A phenylalanine on a loop, with a leucine beside it and an arginine nearby, marks one end of the binding site on this target, a CopG family transcriptional regulator from Priestia. The site continues across the target's first strand to the helix that follows it.

The target sequence: MRTITFKSYTQYEEFMKRKFVYKANRKGIEGKELNKHLKNYEHHIQEVWIENEGDKAIEEQGFVTISFHRKRGKHFLKEEKGNLNHSIHVRLDKNTYESLLNFCSENKMDISQAIRFFIKNNTDKTS

The starting design, a 65-residue minibinder: DNYYIDIRLDYENADGEDAEVNFVGEFDSDWRLVRQGWTFKEVLPSELPAVFAEIGRQIRELLYD

Predicted structure:
């Protein structure tokens, strides 16, 4: 979960617009084209403010806290099936395969987990 | 006109316990970090590099993406 606390509509609007402009500039969008997109985006800025009852929050407590959801969640410590986007296909000789199965059995891993473990342990940079 | 960003990570640590990290950052109008605070619950020392990297990535995503 992540939130930003704003003390005014002006501060909130400046944040939203600056972020939008920054993203547009990275895509090569500038000038009149940018202004057209920004005018359309202003409706979204106002909708989010209304959804969070921004005017009421500022009046009652002097600030508003708005949640910003992440795009597609990633678990930074877990290997999740949805995050495994690449595959490999390998052939192993008998001795290598038996050693792999032995390791999997001893460590209660499947073959895919064991291979990822070996790669991570031999290619990870130190912190 | 400083911004206050709050990020909470919830995850299961390597010992199977529920871990929590809270980051609170104060950012100026140029999006520079002025002040920061951290709270760690059940975070294993070996997990700290990954925790710091994830908070850093989420801050960059929130401000620039």
């Amino acid at each position: 979960m992540r939130t930003i606390t704003f003390k005014s509509y002006t501060q909130y609007e400046e944040f939203m617009k600056r972020k939008f402009v920054y993203k547009a500039n990275r895509k090569g969008i500038e000038g009149k084209e940018l202004n057209k997109h920004l005018k359309n985006y202003e409706h979204h800025i106002q909708e989010v403010w209304i959804e969070n009852e921004g005017d009421k929050a500022i009046e009652e407590q002097g600030f508003v806290t708005i949640s910003f959801h992440r795009k597609r969640g990633k678990h930074f410590l877990k290997e999740e099936k949805g995050n495994l986007n690449h595959s490999i296909h390998v052939r192993l000789d008998k001795n290598t395969y038996e050693s792999l199965l032995n390791f999997c059995s001893e460590n209660k891993m499947d073959i895919s987990q064991a291979i990822r473990f070996f790669i991570k342990n031999n290619t990870d940079k130190t912190s | 006109d400083n911004y206050y960003i709050d990020i909470r990570l919830d995850y299961e640590n390597a010992d199977g316990e529920d871990a929590e990290v809270n980051f609170v950052g104060e950012f100026d109008s140029d999006w520079r970090l002025v002040r920061q605070g951290w709270t760690f619950k059940e975070v294993l020392p070996s997990e700290l590099p990954a925790v710091f990297a994830e908070i850093g990535r989420q801050i960059r995503e929130l401000l620039y993406d």

Every structure and binding outcome here is predicted by computation, and none is measured.

At the start, the binder's first strand pairs with target Met1 to Thr5, while its helix reaches from target Phe76 and Leu77 past Arg70 and Arg2 to Tyr22. Changes are always in the binder, and each variant is compared with its parent, the best design so far.

What happens on changing tyrosine 3 to valine and arginine 8 to valine in the first strand? The tyrosine lies against target Ile4, Phe6, Gln11 and Phe15, and the arginine pairs its backbone with target Met1.

Result: The variant ranks worse. The binder shifts, its Val3 reaching only target Phe6 and Gln11, while its Val8 keeps the backbone bond and adds packing against target Met1. Valine is probably too small to replace the ring at position 3.

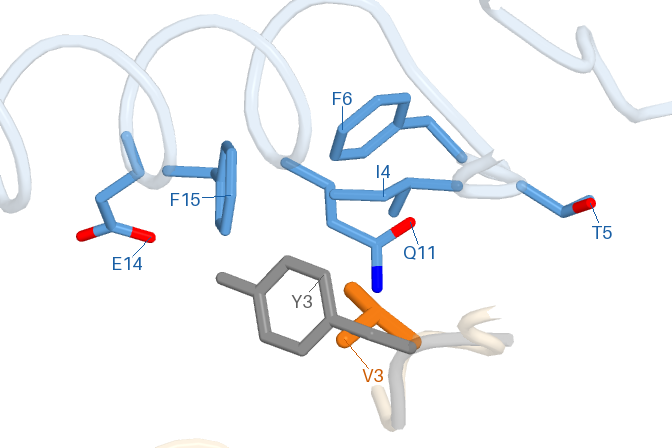
Tyrosine 3 to valine near target Ile4, Phe6, Gln11 and Phe15, with the old side chain gray, the new one orange and target residues blue. These views use one predicted model apiece and draw its polar contacts as dashes; the discussion ignores those that don't recur across predictions.

What about tyrosine 11 to serine, glutamate 54 to glycine and leucine 63 to aspartate? The strand tyrosine touches target Phe76 and Leu77. On the helix, the glutamate touches target Phe76 and forms a salt bridge with Arg70, and the leucine meets target Phe15.

Result: A large predicted loss, with no reliable placement of the binder. Removing nonpolar contacts and a salt bridge together is a plausible cause, though their shares cannot be separated.

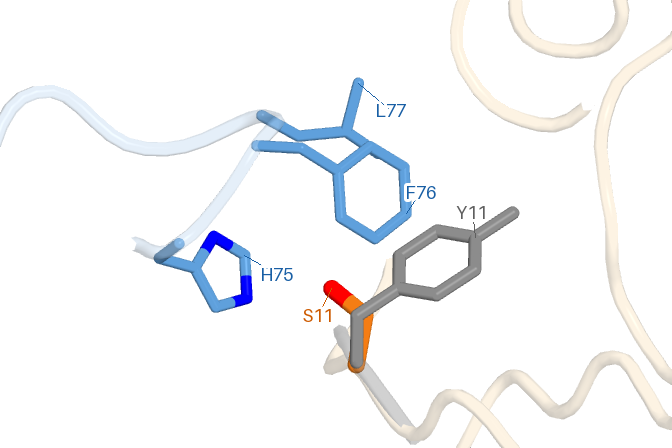
Tyrosine 11 to serine, overlaid on the parent's pose near target Phe76 and Leu77.

How does the design respond to proline 49 to valine, at a helix position with no lasting target contact?

Result: It is predicted to bind far more weakly, and its position becomes uncertain. Contacts do not explain this; the proline may help shape the beginning of the binder's helix.

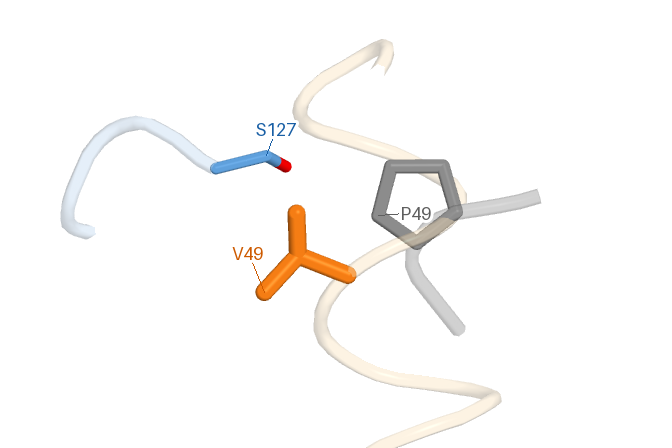
Proline 49 to valine, overlaid on the parent's pose near target Ser127.

What follows from tyrosine 3 to asparagine, isoleucine 7 to aspartate and arginine 8 to tyrosine? These strand residues meet, respectively, the target patch around Ile4 and Phe15, target Arg2, and the backbone of target Met1.

Result: The modelled interaction gets much weaker, and no dependable complex emerges. Small polar side chains at positions 3 and 7 may deprive the strand of packing, but no single change is isolated.

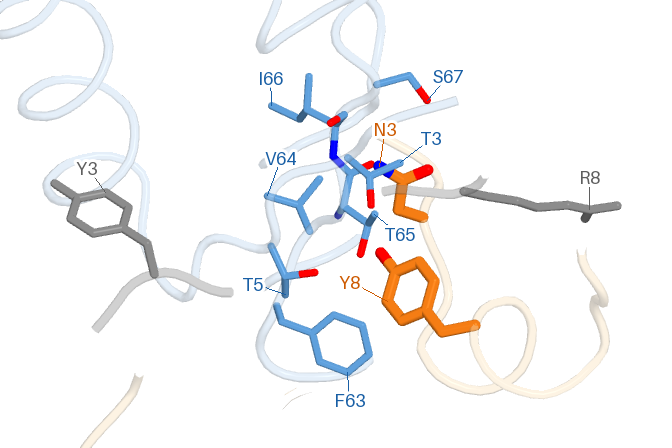
Tyrosine 3 to asparagine and arginine 8 to tyrosine, overlaid on the parent's pose with target Thr3, Thr5 and Phe63 to Ser67.

What does aspartate 6 to glutamate do? The aspartate shares a backbone hydrogen bond with target Thr3.

Result: The predicted effect is positive, and this variant becomes the parent. The backbone bond stays, and binder Arg8 now rests against target Met1. Glutamate generally suits a strand better than aspartate, which may steady the pairing without altering the charge.

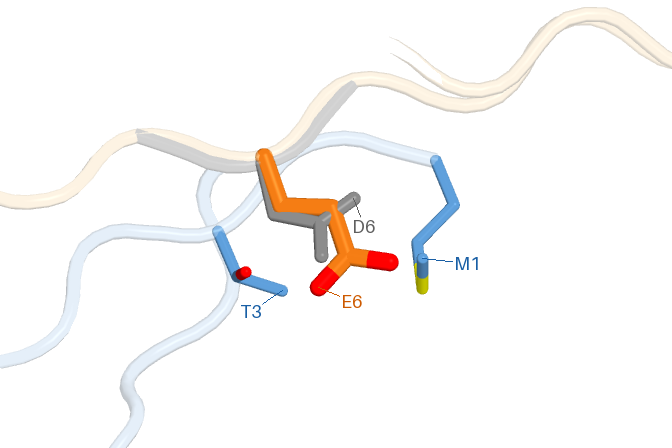
Aspartate 6 to glutamate near target Met1 and Thr3, with the old binder overlaid on the new pose.

What comes of tyrosine 4 to leucine with glutamate 61 to glutamine? The tyrosine pairs its backbone with target Thr5, and the helix glutamate forms salt bridges with target Arg2 and Arg70.

Result: This variant ranks far worse and cannot be placed with confidence. Neutralizing an acid between two arginines is a likely cost, although the missing ring may also matter.

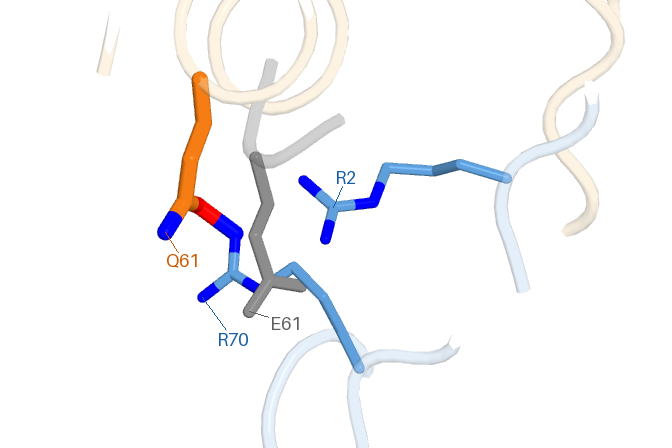
Glutamate 61 to glutamine beside target Arg2 and Arg70.

How do glycine 25 to alanine and serine 29 to alanine fare? The glycine, in the second strand, has no regular target partner; the loop serine has a backbone hydrogen bond with target Arg18.

Result: A predicted loss. Binder Ala29 only grazes target Arg18, and binder Ala25 gains no contact. Either the lost bond or crowding within the binder by the new methyl group at 25 could be responsible.

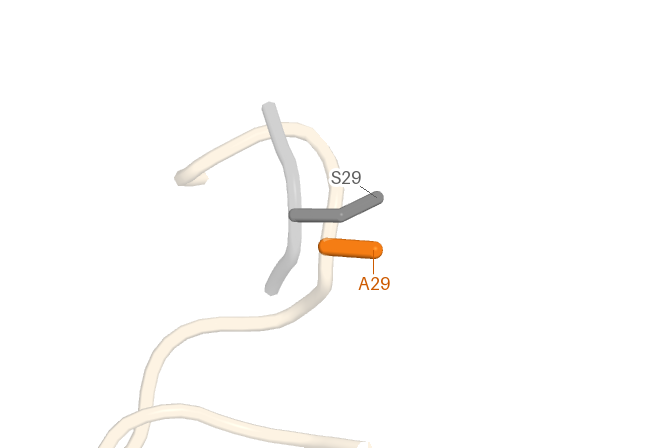
Serine 29 to alanine, with the old binder overlaid on the new pose and no target residue close enough to draw.

And leucine 63 to arginine with aspartate 65 to valine, at the binder's tail? The leucine touches target Phe15, while the aspartate has a salt bridge to target Arg26 and a backbone hydrogen bond with Lys23.

Result: Predicted binding is much weaker, with no trustworthy pose. Adding a positive charge and removing a negative one probably suits this lysine- and arginine-rich target helix poorly.

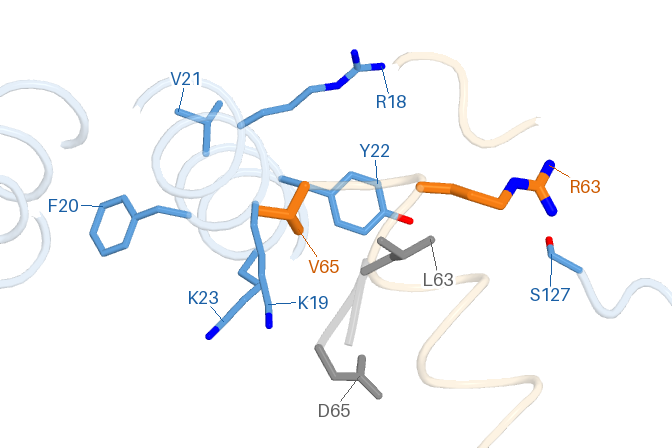
Leucine 63 to arginine and aspartate 65 to valine, overlaid on the parent's pose near target Arg18 to Lys23.

What is the effect of two loop changes, tryptophan 31 to tyrosine and glutamate 42 to asparagine? The tryptophan lies against target Phe15, Arg18 and Lys19; the glutamate makes no consistent contact.

Result: The modelled interaction gets stronger, and both changes carry forward. Binder Tyr31 still touches target Phe15 and Arg18 but not Lys19, and binder Leu63 loses its packing against target Phe15. With binder Asn42 also lacking a partner, contacts do not explain the gain.

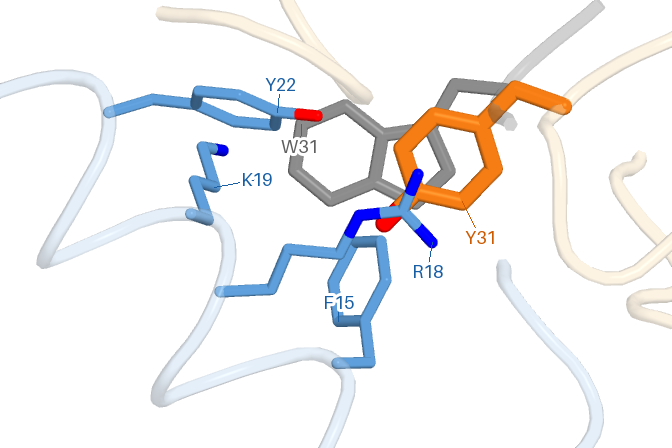
Tryptophan 31 to tyrosine among target Phe15, Arg18, Lys19 and Tyr22.

What about serine 29 to proline, where the serine has a backbone hydrogen bond with target Arg18?

Result: The ranking is about the same, so the parent stays. Proline keeps the bond, suggesting that this contact does not need the serine hydroxyl.

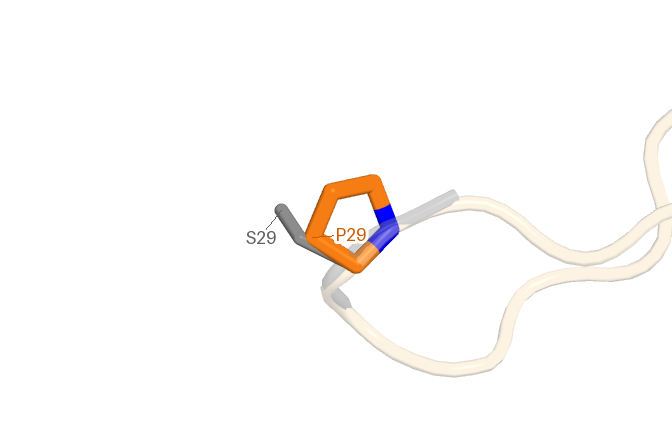
Serine 29 to proline, with no target residue near enough to show.

What happens with isoleucine 5 to histidine, glutamate 6 to aspartate and serine 29 to asparagine? The isoleucine touches target Ile4, the glutamate touches target Met1 and pairs with Thr3, and the serine bonds to target Arg18.

Result: The predicted effect is strongly negative, leaving the binding geometry unresolved. Aspartate reverses the earlier gain at position 6, and a polar histidine may fit poorly against target Ile4.

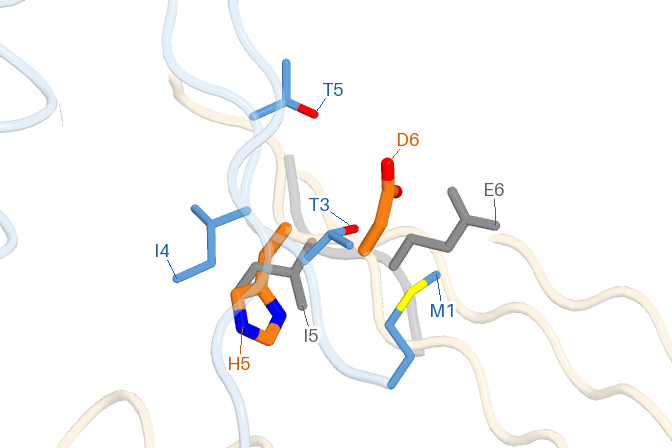
Glutamate 6 to aspartate and isoleucine 5 to histidine beside target Met1, Thr3, Ile4 and Thr5.

How does tyrosine 31 to aspartate compare with the parent, whose ring rests on target Phe15 and Arg18?

Result: Predicted binding is essentially unchanged, and the tyrosine stays. Binder Asp31 forms a salt bridge with target Arg18, which may offset the lost ring packing. Other contacts rearrange too, including new backbone hydrogen bonds with target Gln11 and Lys19.

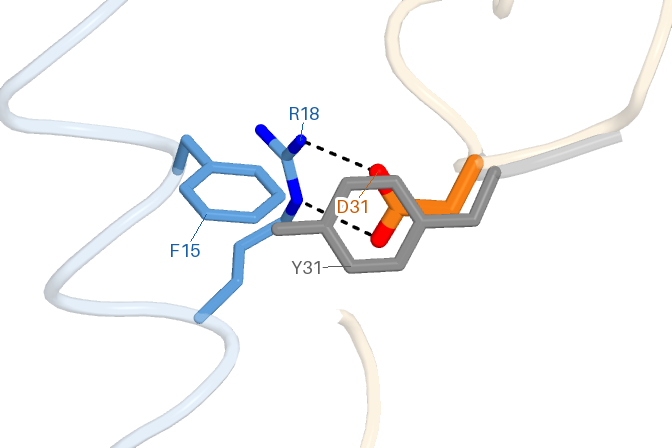
Tyrosine 31 to aspartate near target Phe15 and Arg18, with the old binder overlaid on the new pose.

What do tyrosine 11 to phenylalanine, glycine 56 to proline and arginine 57 to glutamate do together? In this parent, neither the strand tyrosine nor the helix glycine holds a steady target contact, and the arginine just brushes target Phe76.

Result: A predicted gain, and all three enter the parent. Binder Phe11 settles against target Phe76 and Leu77, while the two new helix residues have no regular partner. Dropping the hydroxyl may suit that nonpolar patch, and replacing the arginine may ease repulsion near target Arg70, but neither is tested alone.

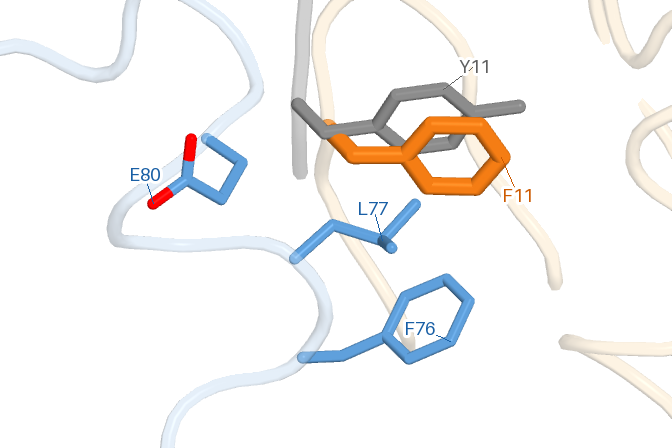
Tyrosine 11 to phenylalanine beside target Phe76, Leu77 and Glu80.

What follows from tyrosine 31 to tryptophan and glutamine 58 to tryptophan? The tyrosine touches target Phe15 and Arg18, and the helix glutamine lies against target Arg2 and Arg70.

Result: The variant ranks far worse and has no convincing pose. Earlier designs accommodate tryptophan at 31, so suspicion falls on the bulky ring at 58, next to the two arginines.

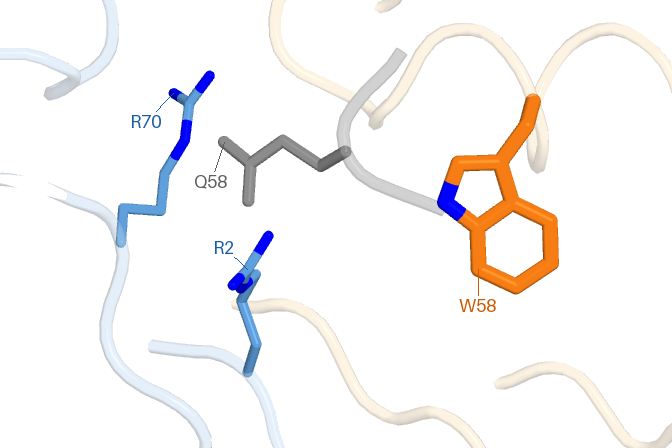
Glutamine 58 to tryptophan, overlaid on the parent's pose near target Arg2 and Arg70.

How about glutamate 6 to tyrosine with glutamine 58 to aspartate? The glutamate pairs its backbone with target Thr3, and the glutamine contacts target Arg2 and Arg70.

Result: The modelled interaction gets much weaker, and the arrangement is uncertain. Despite its complementary charge, aspartate may be too short to pack as glutamine does, and it is less favorable in a helix. The tyrosine could contribute as well.

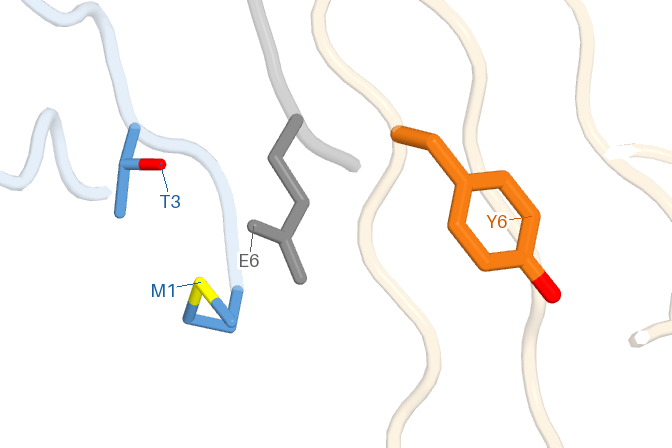
Glutamate 6 to tyrosine, overlaid on the parent's pose near target Met1 and Thr3.

What if glutamine 58 to aspartate comes instead with leucine 63 to lysine? The glutamine meets the same two target arginines, and the leucine now only skims target Phe15, Lys19 and Tyr22.

Result: Another large predicted loss, without a reliable structure. The shared aspartate is a reasonable suspect, though the new lysine could also be repelled by target Lys19.

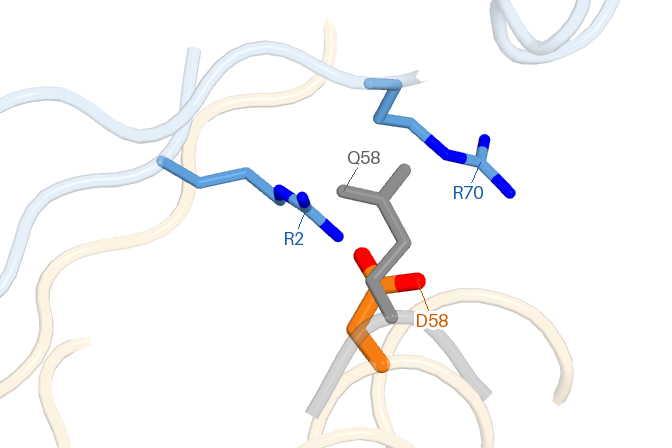
Glutamine 58 to aspartate, overlaid on the parent's pose near target Arg2 and Arg70.

What comes of glutamate 6 to lysine, tyrosine 31 to aspartate and arginine 32 to asparagine? The glutamate pairs with target Thr3, the tyrosine touches target Phe15 and Arg18, and the loop arginine has no lasting contact.

Result: The predicted effect is about neutral, and the parent is retained. Binder Lys6 keeps the backbone bond despite its reversed charge, and binder Asp31 again bridges to target Arg18. Elsewhere, packing is lost at target Ile4 and Phe6 and gained at Phe15, so opposing effects may cancel.

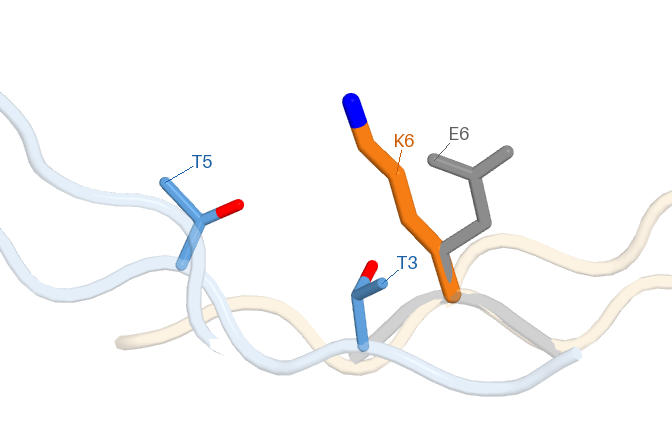
Glutamate 6 to lysine near target Thr3 and Thr5, with the old binder overlaid on the new pose.

How do glutamate 12 to aspartate and glutamate 54 to lysine fare? The first has no steady target contact; the second forms a salt bridge with target Arg70 and leans on Phe76.

Result: The variant is predicted to bind more weakly. Binder Lys54 puts a positive charge close to target Arg70, and the pose moves. Binder Leu9 and Val51 lose target Phe76, and binder Phe11 loses target Leu77, suggesting that repulsion loosens the neighboring nonpolar cluster.

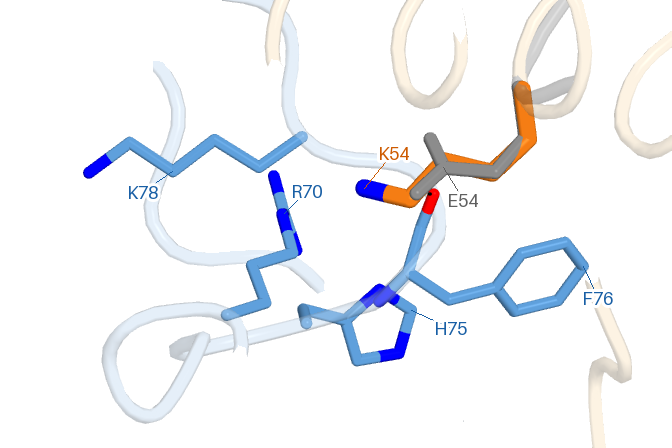
Glutamate 54 to lysine near target Arg70 and Phe76, with the old binder overlaid on the new pose.

What happens with glutamate 6 to histidine and arginine 8 to valine? Their backbones pair with target Thr3 and Met1, respectively, and the arginine also lies against that methionine.

Result: The variant is predicted to bind more tightly and becomes the parent. The same contacts persist, so they do not explain the gain, though valine's preference for strands may help. Its presence here also suggests that the first variant's loss comes from position 3.

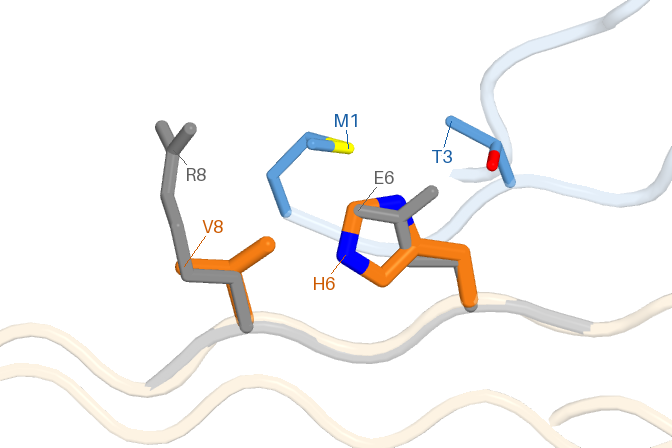
Glutamate 6 to histidine and arginine 8 to valine near target Met1 and Thr3, with the old binder overlaid on the new pose.

This last variant is the best overall, ranking far better than the start and having a confidently predicted interface. The binder carries His6, Val8, Phe11, Tyr31, Asn42, Pro56 and Glu57 as its new residues.

The final sequence: DNYYIHIVLDFENADGEDAEVNFVGEFDSDYRLVRQGWTFKNVLPSELPAVFAEIPEQIRELLYD

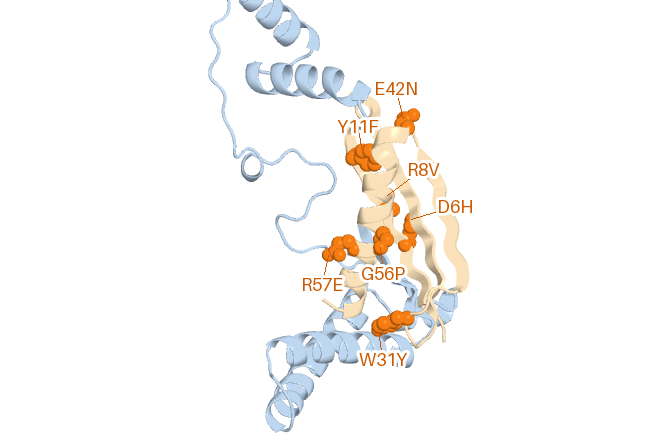
The final complex, with the target pale blue, the binder pale orange and side chains that differ from the start as orange spheres.

For this target, the predictions favor a binder strand whose positions 4, 6 and 8 pair with the backbone of target Thr5, Thr3 and Met1. Suitability for a strand seems to matter more than charge at 6 and 8. Aromatic rings at both ends complete this edge: binder Tyr3 against target Ile4, Phe6 and Phe15, and binder Phe11 against target Phe76 and Leu77. The binder's nonpolar Leu9, Ala50 and Val51 also gather around target Phe76.

On the binder's helix, the predictions favor Glu54 and Glu61 facing the target's Arg70 and Arg2, with binder Gln58 between them and binder Leu62 against target Ile4 and Phe68. The binder's terminal Asp65 supplies an acid for target Arg26, and position 31 can meet target Arg18 with either tyrosine or aspartate. Although most of the evidence comes from combined changes, the predictions argue against small or polar replacements for the strand's packing residues, loss of the interface acids, tryptophan or aspartate at 58, a charge at 63, and valine in place of binder Pro49.